The chemical problem at this site is how to cover exposed nonpolar side chains while also satisfying the charges and backbone groups around them. The target is protease synthase and sporulation negative regulatory protein PAI 1, from an unclassified Candidatus Hydrogenedentes organism. Its strands and loops set tryptophan, leucine and valine among acidic and basic residues, and the binder is a helical miniprotein of 65 residues. Every structure and binding outcome here is computed, not measured.

Target sequence: MAASEHEPLSFSRLAPCHIPLLIPLETESYPEPWTFNMFMQEVSNENSRFFLMFEGGRLAGYGGFWLLVDEIHITRVTIAPTLRGRGLAKRLMEYLFEAAHHCGAHTAWLEVRASNLRAIRLYEDLGFVHKGCRKAYYQRTNEDAMVMTRTIGTDIG

Starting binder: MTEEEKKIQEMYDKATDQERQAMVAAGLYDPYYGGQLAYSNMSEEEKKESLKRLNKTLKHWREKR

Predicted structure:
Amino acid sequence: MAASEHEPLSFSRLAPCHIPLLIPLETESYPEPWTFNMFMQEVSNENSRFFLMFEGGRLAGYGGFWLLVDEIHITRVTIAPTLRGRGLAKRLMEYLFEAAHHCGAHTAWLEVRASNLRAIRLYEDLGFVHKGCRKAYYQRTNEDAMVMTRTIGTDIG
Amino acid sequence: MTEEEKKIQEMYDKATDQERQAMVAAGLYDPYYGGQLAYSNMSEEEKKESLKRLNKTLKHWREKR
Repeated sequence: MAASEHEPLSFSRLAPCHIPLLIPLETESYPEPWTFNMFMQEVSNENSRFFLMFEGGRLAGYGGFWLLVDEIHITRVTIAPTLRGRGLAKRLMEYLFEAAHHCGAHTAWLEVRASNLRAIRLYEDLGFVHKGCRKAYYQRTNEDAMVMTRTIGTDIG
Repeated sequence: MTEEEKKIQEMYDKATDQERQAMVAAGLYDPYYGGQLAYSNMSEEEKKESLKRLNKTLKHWREKR
């Protein structure tokens, strides 16, 4: 009962054996899903930090970033559709920020579809601010990308 | 292809893997979303910011040698 309400979260660095597990969720989540080879590129990229989040052995989400000197570029943040609405995206992002902080990063950047108001609101709640707009960035859907950034660390102001 | 797009594509083609990653992160090129068009479709303000981020990274890597 209480022990099964919500299993503890655990995180693992992306490895090749994980990629088949990710593909169904990636395909379900995005109109332009990453391919197997794109995930393999993240595995082999020395600047990539890409993680899976599990809840009691079930894949709950995944995401990562590229570390470039003192900034990160968030590359993906994905939560299983059946598990959305529980603050899990926030938990994953906090894990990524902690990992980035330990790597010496001070700034995070991301792009998000301008139409994805839920994700934008999440990122705003996490301290991201708007920095720019990339017109027609998502060419297949002819959608703009919003560029957002925040500082990483304990800074309040 | 405009002259700006040709320059960005040439820069990307000649870049090392690290430099390409920095270009993608800064928004100058995206092999999955728009290629060399990513930069040419930016506002002037975005172009300045993207080049600033790229140059900071490249300067750091040169100084680490």

In the starting model, the binder's helix 2 lies against target N47, W66, L68 and H73, while helix 4 runs from target C133 past W109 to V69. Each round makes changes to the parent, meaning the best design so far.

## Round 1: Helices 2 and 3 and a loop

The annotation for Q21M, A22S, G34Y and L37M is a large predicted loss of affinity. In the parent, Q21 hydrogen-bonds to target N47 and rests on W66, while the other three residues only graze target L68 or Q139. Methionine cannot reproduce the amide's hydrogen bonding, which may matter, but the variant has no reliable pose in which to check.

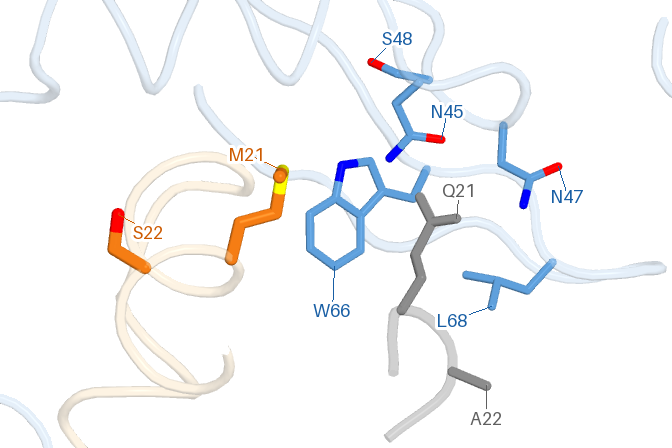
Q21M and A22S overlaid on the parent's pose near target N47, W66 and L68, with old side chains gray, new ones orange and target residues blue. In every panel, a dashed line is a polar contact in that particular model; a bond that most other predictions lack is treated as absent in the text.

## Round 2: Moving charges

A note on Q18K, D30A, R53T and H60R: together they greatly weaken predicted affinity. The parent's Q18 hardly reaches target N47, but D30 hydrogen-bonds to target Y137, R53 forms a salt bridge with target E71 and lies against W109, and H60 covers target V69. Threonine has neither arginine's charge nor its reach, one plausible reason why the variant cannot be placed with confidence.

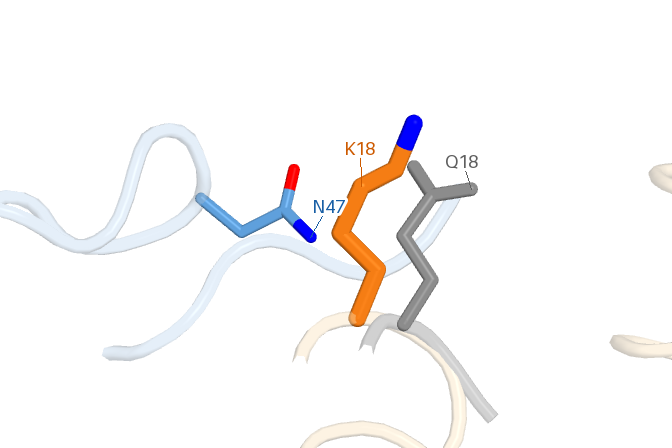
Q18K beside target N47, with the variant laid onto the parent's pose.

## Round 3: Positions 33, 42 and 57

Looking at Y33N, M42D and T57I, the predicted binding verdict is unfavorable. The parent's Y33 lies against target E32, Y137 and Y138, M42 against target R134, and T57 against target L68 and V69. Shorter, polar residues at the two loop positions probably give up packing surface, although the variant's pose is too uncertain to show it.

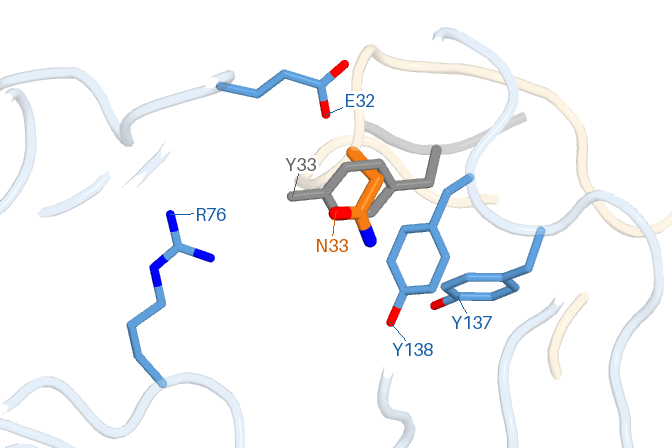
Y33N near target E32, R76, Y137 and Y138.

## Round 4: Positions 21, 46 and 61

If the binder is given Q21F, E46L and W61F, it is predicted to bind the target better, and this variant becomes the parent. On helix 2, F21 gives up the hydrogen bond to target N47 but spans N47, W66 and L68. On helix 4, L46 trades a hydrogen bond to the target's C133 backbone for packing against G132, R134 and V147, while F61 only brushes target L68.

Elsewhere, binder G27 gains a backbone hydrogen bond to target R134, and several packing contacts come and go. Burying nonpolar surface may repay the lost side-chain bonds, but no single change can take the credit.

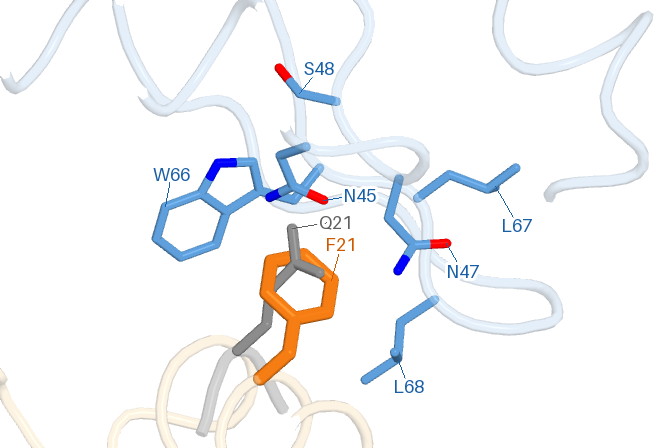
Q21F among target N47, W66 and L68.

## Round 5: Polar side chains

If F21N, D30N, L46E and F61Y are made, binding is expected to be poorer. The parent's D30 and F61 make only marginal contact, so the likelier costs are removing F21 from target W66 and L68, and L46 from target V147. Polar replacements would suit those surfaces poorly, though no dependable pose confirms this.

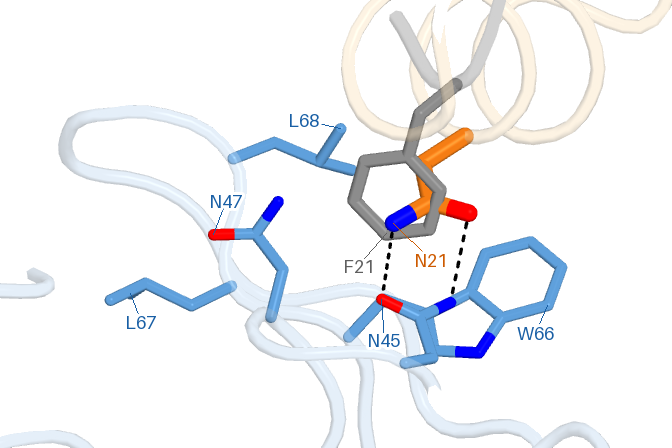
F21N near target N47, W66 and L68.

## Round 6: Position 26

Benchmarked against the parent, the A26I variant ranks far higher for predicted binding and is carried forward. Alanine at this helix 2 position has no steady contact, whereas isoleucine reaches target L68. Binder F61 also gains target V69, while binder N41 loses a hydrogen bond to the target's K135 backbone and binder R53 loses packing against target E71.

Because this change comes alone, the gain belongs to it. The larger branched side chain probably completes a nonpolar enclosure around target L68.

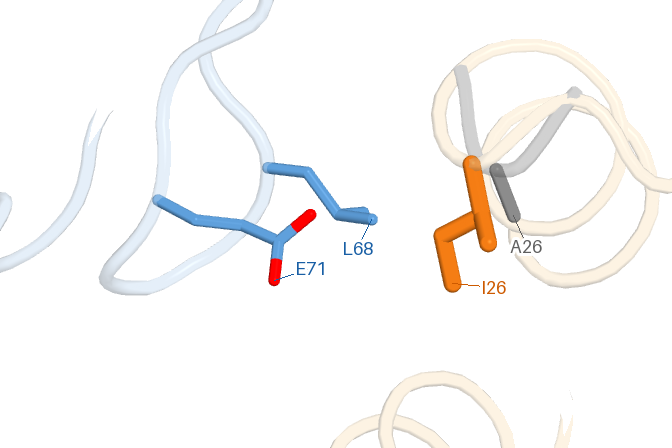
A26I beside target L68 and E71.

## Round 7: Position 57

The annotation for T57V is affinity-neutral in the prediction, so the parent stays. Replacing a hydroxyl with a methyl on helix 4 keeps the contact with target L68 and adds V69. The two side chains have similar shapes, which may be what counts here. An added contact need not mean a better design.

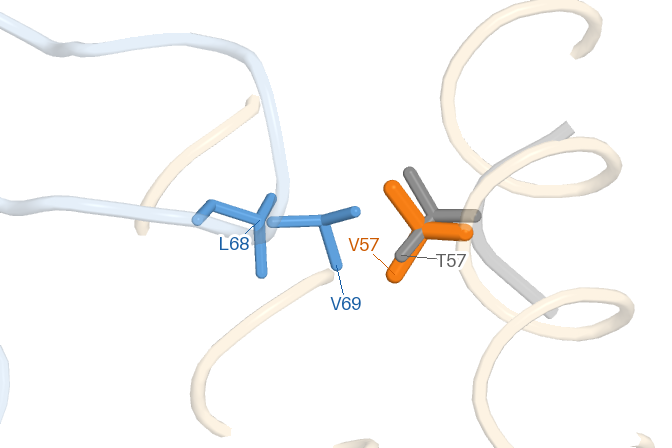
T57V beside target L68 and V69.

## Round 8: Position 32

A note on Y32R: it leaves predicted affinity about as it is, and is not kept. The loop tyrosine only skims target Q41, and arginine finds no lasting partner, so there is apparently little to lose or gain.

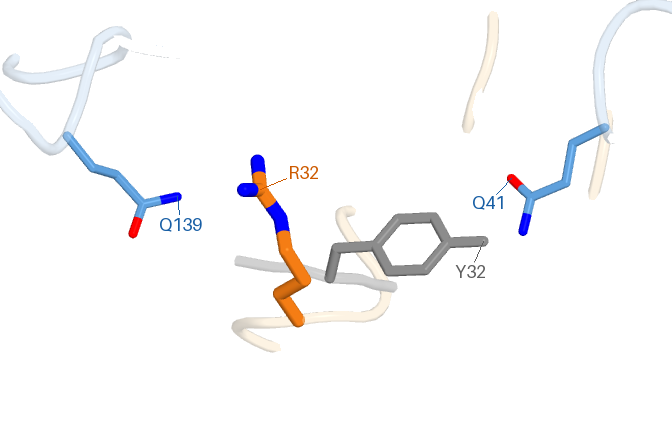
Y32R with target Q41 and Q139.

## Round 9: Trimming side chains

Looking at Y32G, Y33F and E49A, the computed verdict is neutral, and the parent is retained. Binder G32 makes no steady contact, and F33 rests on target Q139 as tyrosine does. On helix 4, A49 keeps only a trace of glutamate's packing against target W109 and K131, and binder F61 leaves target V69. These contacts seem dispensable, unless the changes offset one another.

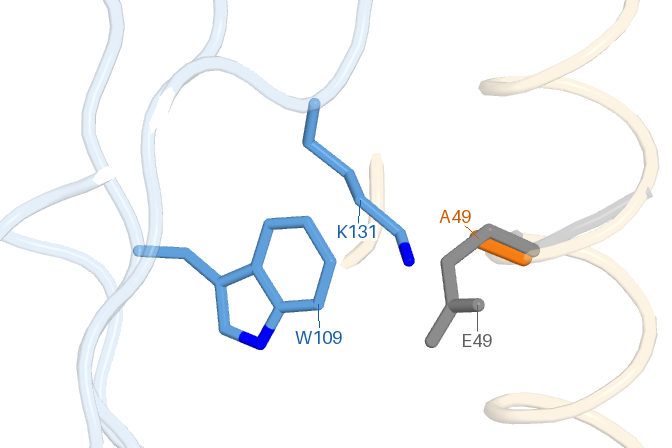
E49A beside target W109 and K131.

## Round 10: Positions 23, 32, 36 and 49

Given M23F, Y32Q, Q36L and E49D, the binder is expected to bind better, and all four changes enter the parent. Binder F23, Q32 and L36 have no stable target contact. The shorter D49 leaves target W109 but forms a salt bridge with K131. Binder N41 also regains its hydrogen bond to the target's K135 backbone, while binder L46 loses target R134.

The new charge pair is the most visible explanation, but the other changes could act through the binder's own fold.

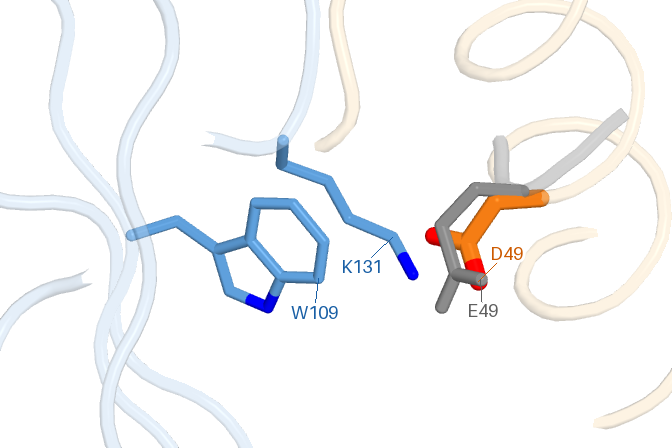
E49D with target W109 and K131.

## Round 11: Positions 22, 42 and 61

If A22V, M42K and F61L are made, predicted binding is poorer. Binder V22 touches target L68 just as alanine does, but L61 keeps only target V69 and lets go of L68. In place of a lightly touching methionine, K42 brings a positive charge near target R134. Binder G27 loses its hydrogen bond to that arginine, and binder V24 leaves target W66. Repulsion and disturbed packing may both contribute, despite new contacts from binder A25.

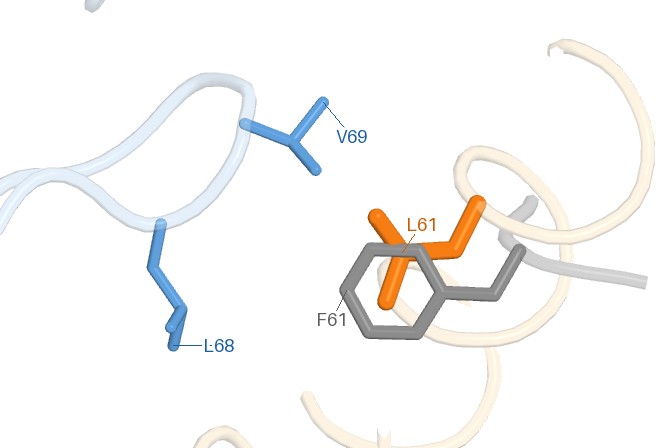
F61L beside target L68 and V69.

## Round 12: Helices 3 and 4

Set against the parent, the variant with A38E, N41W, R53L and T57M ranks far lower for predicted binding. The parent's A38 is peripheral, but N41 hydrogen-bonds to the target's K135 backbone, R53 pairs with target E71, and T57 touches target L68. No trustworthy pose emerges. Leucine cannot form a salt bridge and tryptophan is a bulky substitute for an amide, so lost polar anchors are a reasonable suspicion.

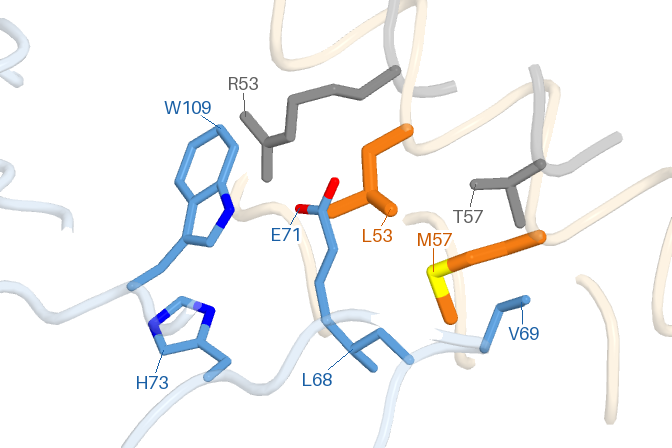
R53L and T57M near target L68, V69, E71 and W109.

## Round 13: One face of helix 2

The annotation for F21Q, V24Q and A25G is strongly affinity-reducing in the model. Binder Q21 hydrogen-bonds to target N45 and N47 but abandons W66 and L68, and binder Q24 scarcely reaches the target W66 that valine covers. G25 keeps its backbone bond to target H73 without alanine's packing. Binder A22, I26 and T57 all lose target L68. The new hydrogen bonds apparently cannot pay for uncovering this nonpolar patch.

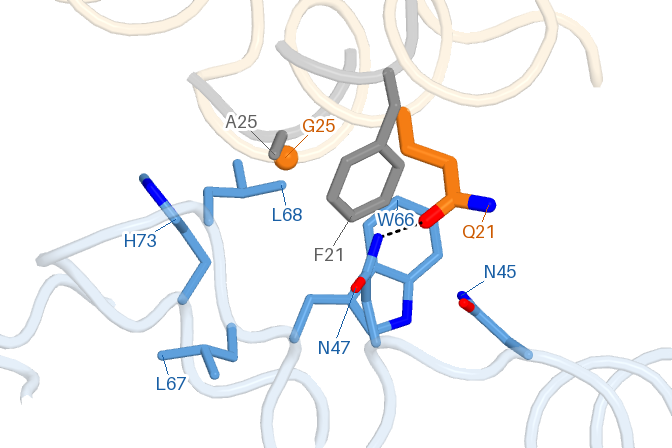
F21Q and A25G among target N45, N47, W66, L68 and H73.

## Round 14: Position 27 and helix 4

A note on G27R, L46S, D49M and R53F: they sharply weaken predicted affinity. The parent's salt bridges, from D49 to target K131 and from R53 to target E71, become chemically impossible, and serine offers target V147 little nonpolar surface. Arginine at 27 may also repel target R134, to which the glycine backbone bonds. With the pose unresolved, these explanations remain tentative.

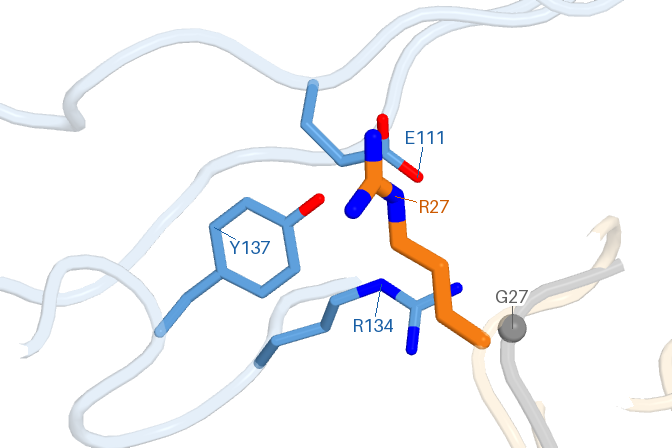
G27R superimposed on the parent's pose near target E111, R134 and Y137.

## Round 15: Position 46

Looking at L46I, the modelled binding verdict is unfavorable. Isoleucine keeps leucine's contact with target V147 and adds K131 and G132. However, binder D49, about one helical turn away, loses its salt bridge to target K131 and settles against W109. Branching closer to the backbone may crowd that charge pair, so even a swap between isomers needs a look at the neighbours.

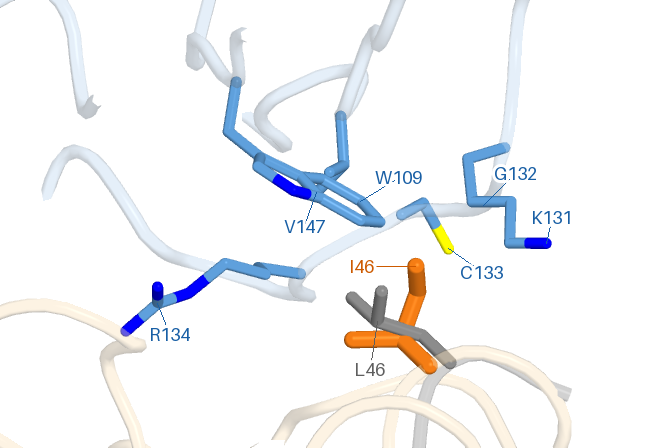
L46I among target W109, K131, G132 and V147.

## Round 16: Positions 22, 53 and 60

If the binder is given A22G, R53L and H60D, it is predicted to bind far worse. The parent's A22 touches target L68, R53 engages target E71 and W109, and H60 rests on target V69. The variant's placement is uncertain. Removing a positive charge and adding a negative one near target D70 and E71 is probably costly, and glycine may loosen helix 2.

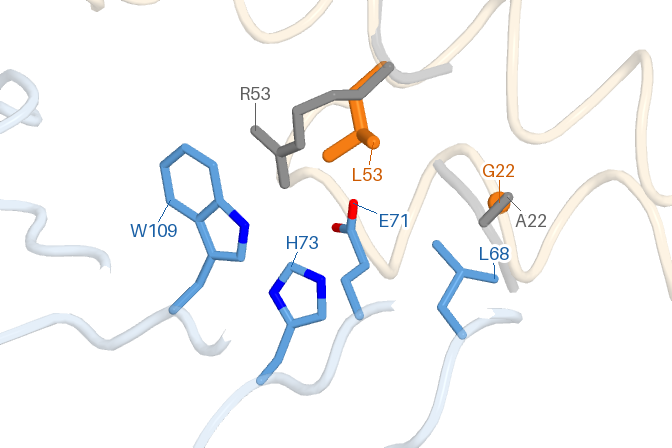
R53L and A22G laid onto the parent's pose near target L68, E71, H73 and W109.

## Round 17: Position 25 and helix 4

If A25Y, E45D, R53K and T57S are made, binding is expected to be much poorer. Where alanine meets only target H73, Y25 spreads over W66, L67, L68, E71, I72 and H73, hydrogen-bonding to the last three. Binder K53 preserves the salt bridge to target E71, S57 still touches target L68, and position 45 remains marginal. The contacts do not explain the loss, though fitting a large ring into alanine's space may carry a strain cost.

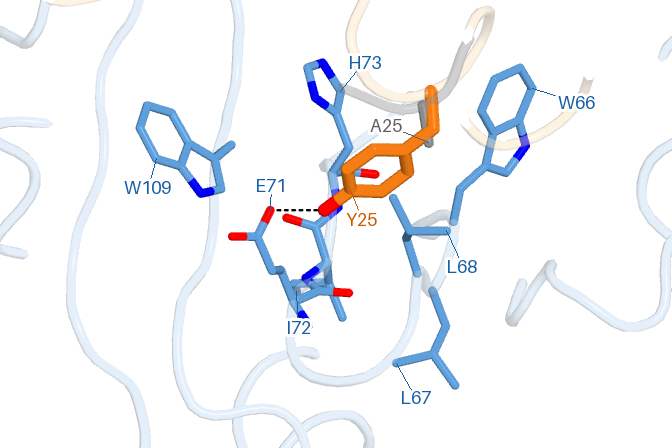
A25Y among target W66, L68, E71, I72 and H73.

## Round 18: Positions 21, 33, 41 and 46

Compared with the parent, the variant with F21Y, Y33Q, N41K and L46Q ranks far lower for computed binding. The pose shifts. Binder Y21 meets target N45 and W66 but loses N47 and L68, Q33 bonds to the backbone of target Q139 without tyrosine's packing, and Q46 leaves target V147. Binder K41 still touches target K135, but the hydrogen bonds there disappear, as do those from binder G27 to target R134 and binder S43 to target C133. The changes together seem to pull the binder out of register.

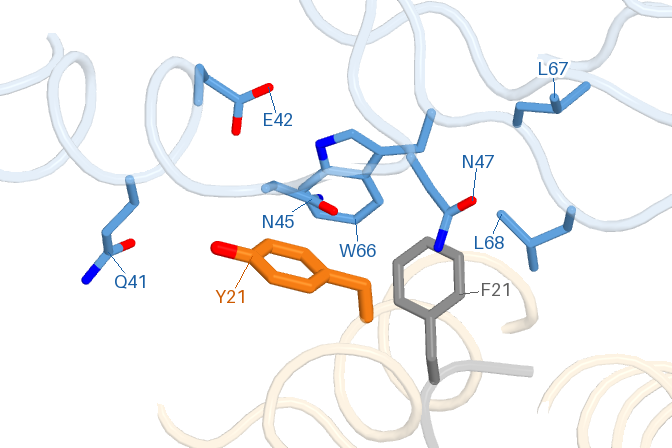
F21Y near target N45, N47, W66 and L68.

## The resulting design

The best design is the one from round 10, whose predicted binding is far better than that of the start. It carries Q21F, E46L and W61F from round 4, A26I from round 6, and M23F, Y32Q, Q36L and E49D from round 10.

Final binder: MTEEEKKIQEMYDKATDQERFAFVAIGLYDPQYGGLLAYSNMSEELKKDSLKRLNKTLKHFREKR

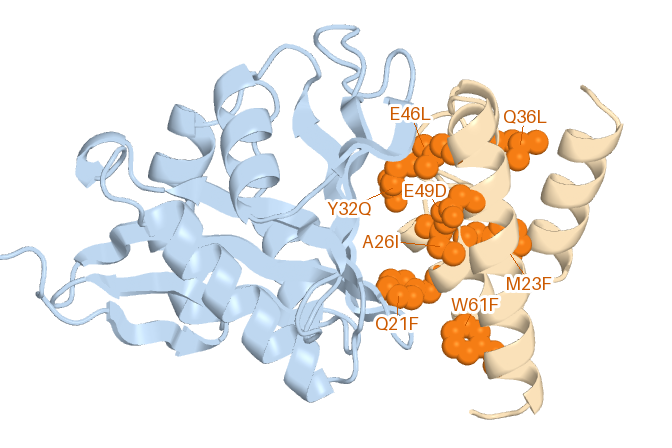
The whole final complex, with the target pale blue, the binder pale orange and side chains that differ from the start as orange spheres.

## What this target wants

The predictions favor a nonpolar cover over target W66, L68 and V69. In the confidently modelled final interface, binder F21, A22, V24 and I26 supply it from helix 2, joined by T57, H60 and F61 from helix 4. Isoleucine at 26 has the cleanest evidence. Phenylalanine at 21 and a small alanine at 25, against target H73, are supported only by combined changes.

Around this patch, the models favor matched charges, with binder R53 against target E71 and binder D49 against target K131. Every variant replacing R53 fares far worse, even with lysine, although each also carries other changes. Binder position 46 prefers leucine over isoleucine against target V147. Hydrogen bonds involving the backbone tie binder G27, N41 and S43 to the target's C133 to K135 stretch, while binder position 32 tolerates varied side chains.

The predictions argue against polar residues at binder positions 21, 24 and 46, bulk at 25, positive charge near target R134, and changes that add local contacts while dislodging a neighbouring salt bridge or backbone hydrogen bond.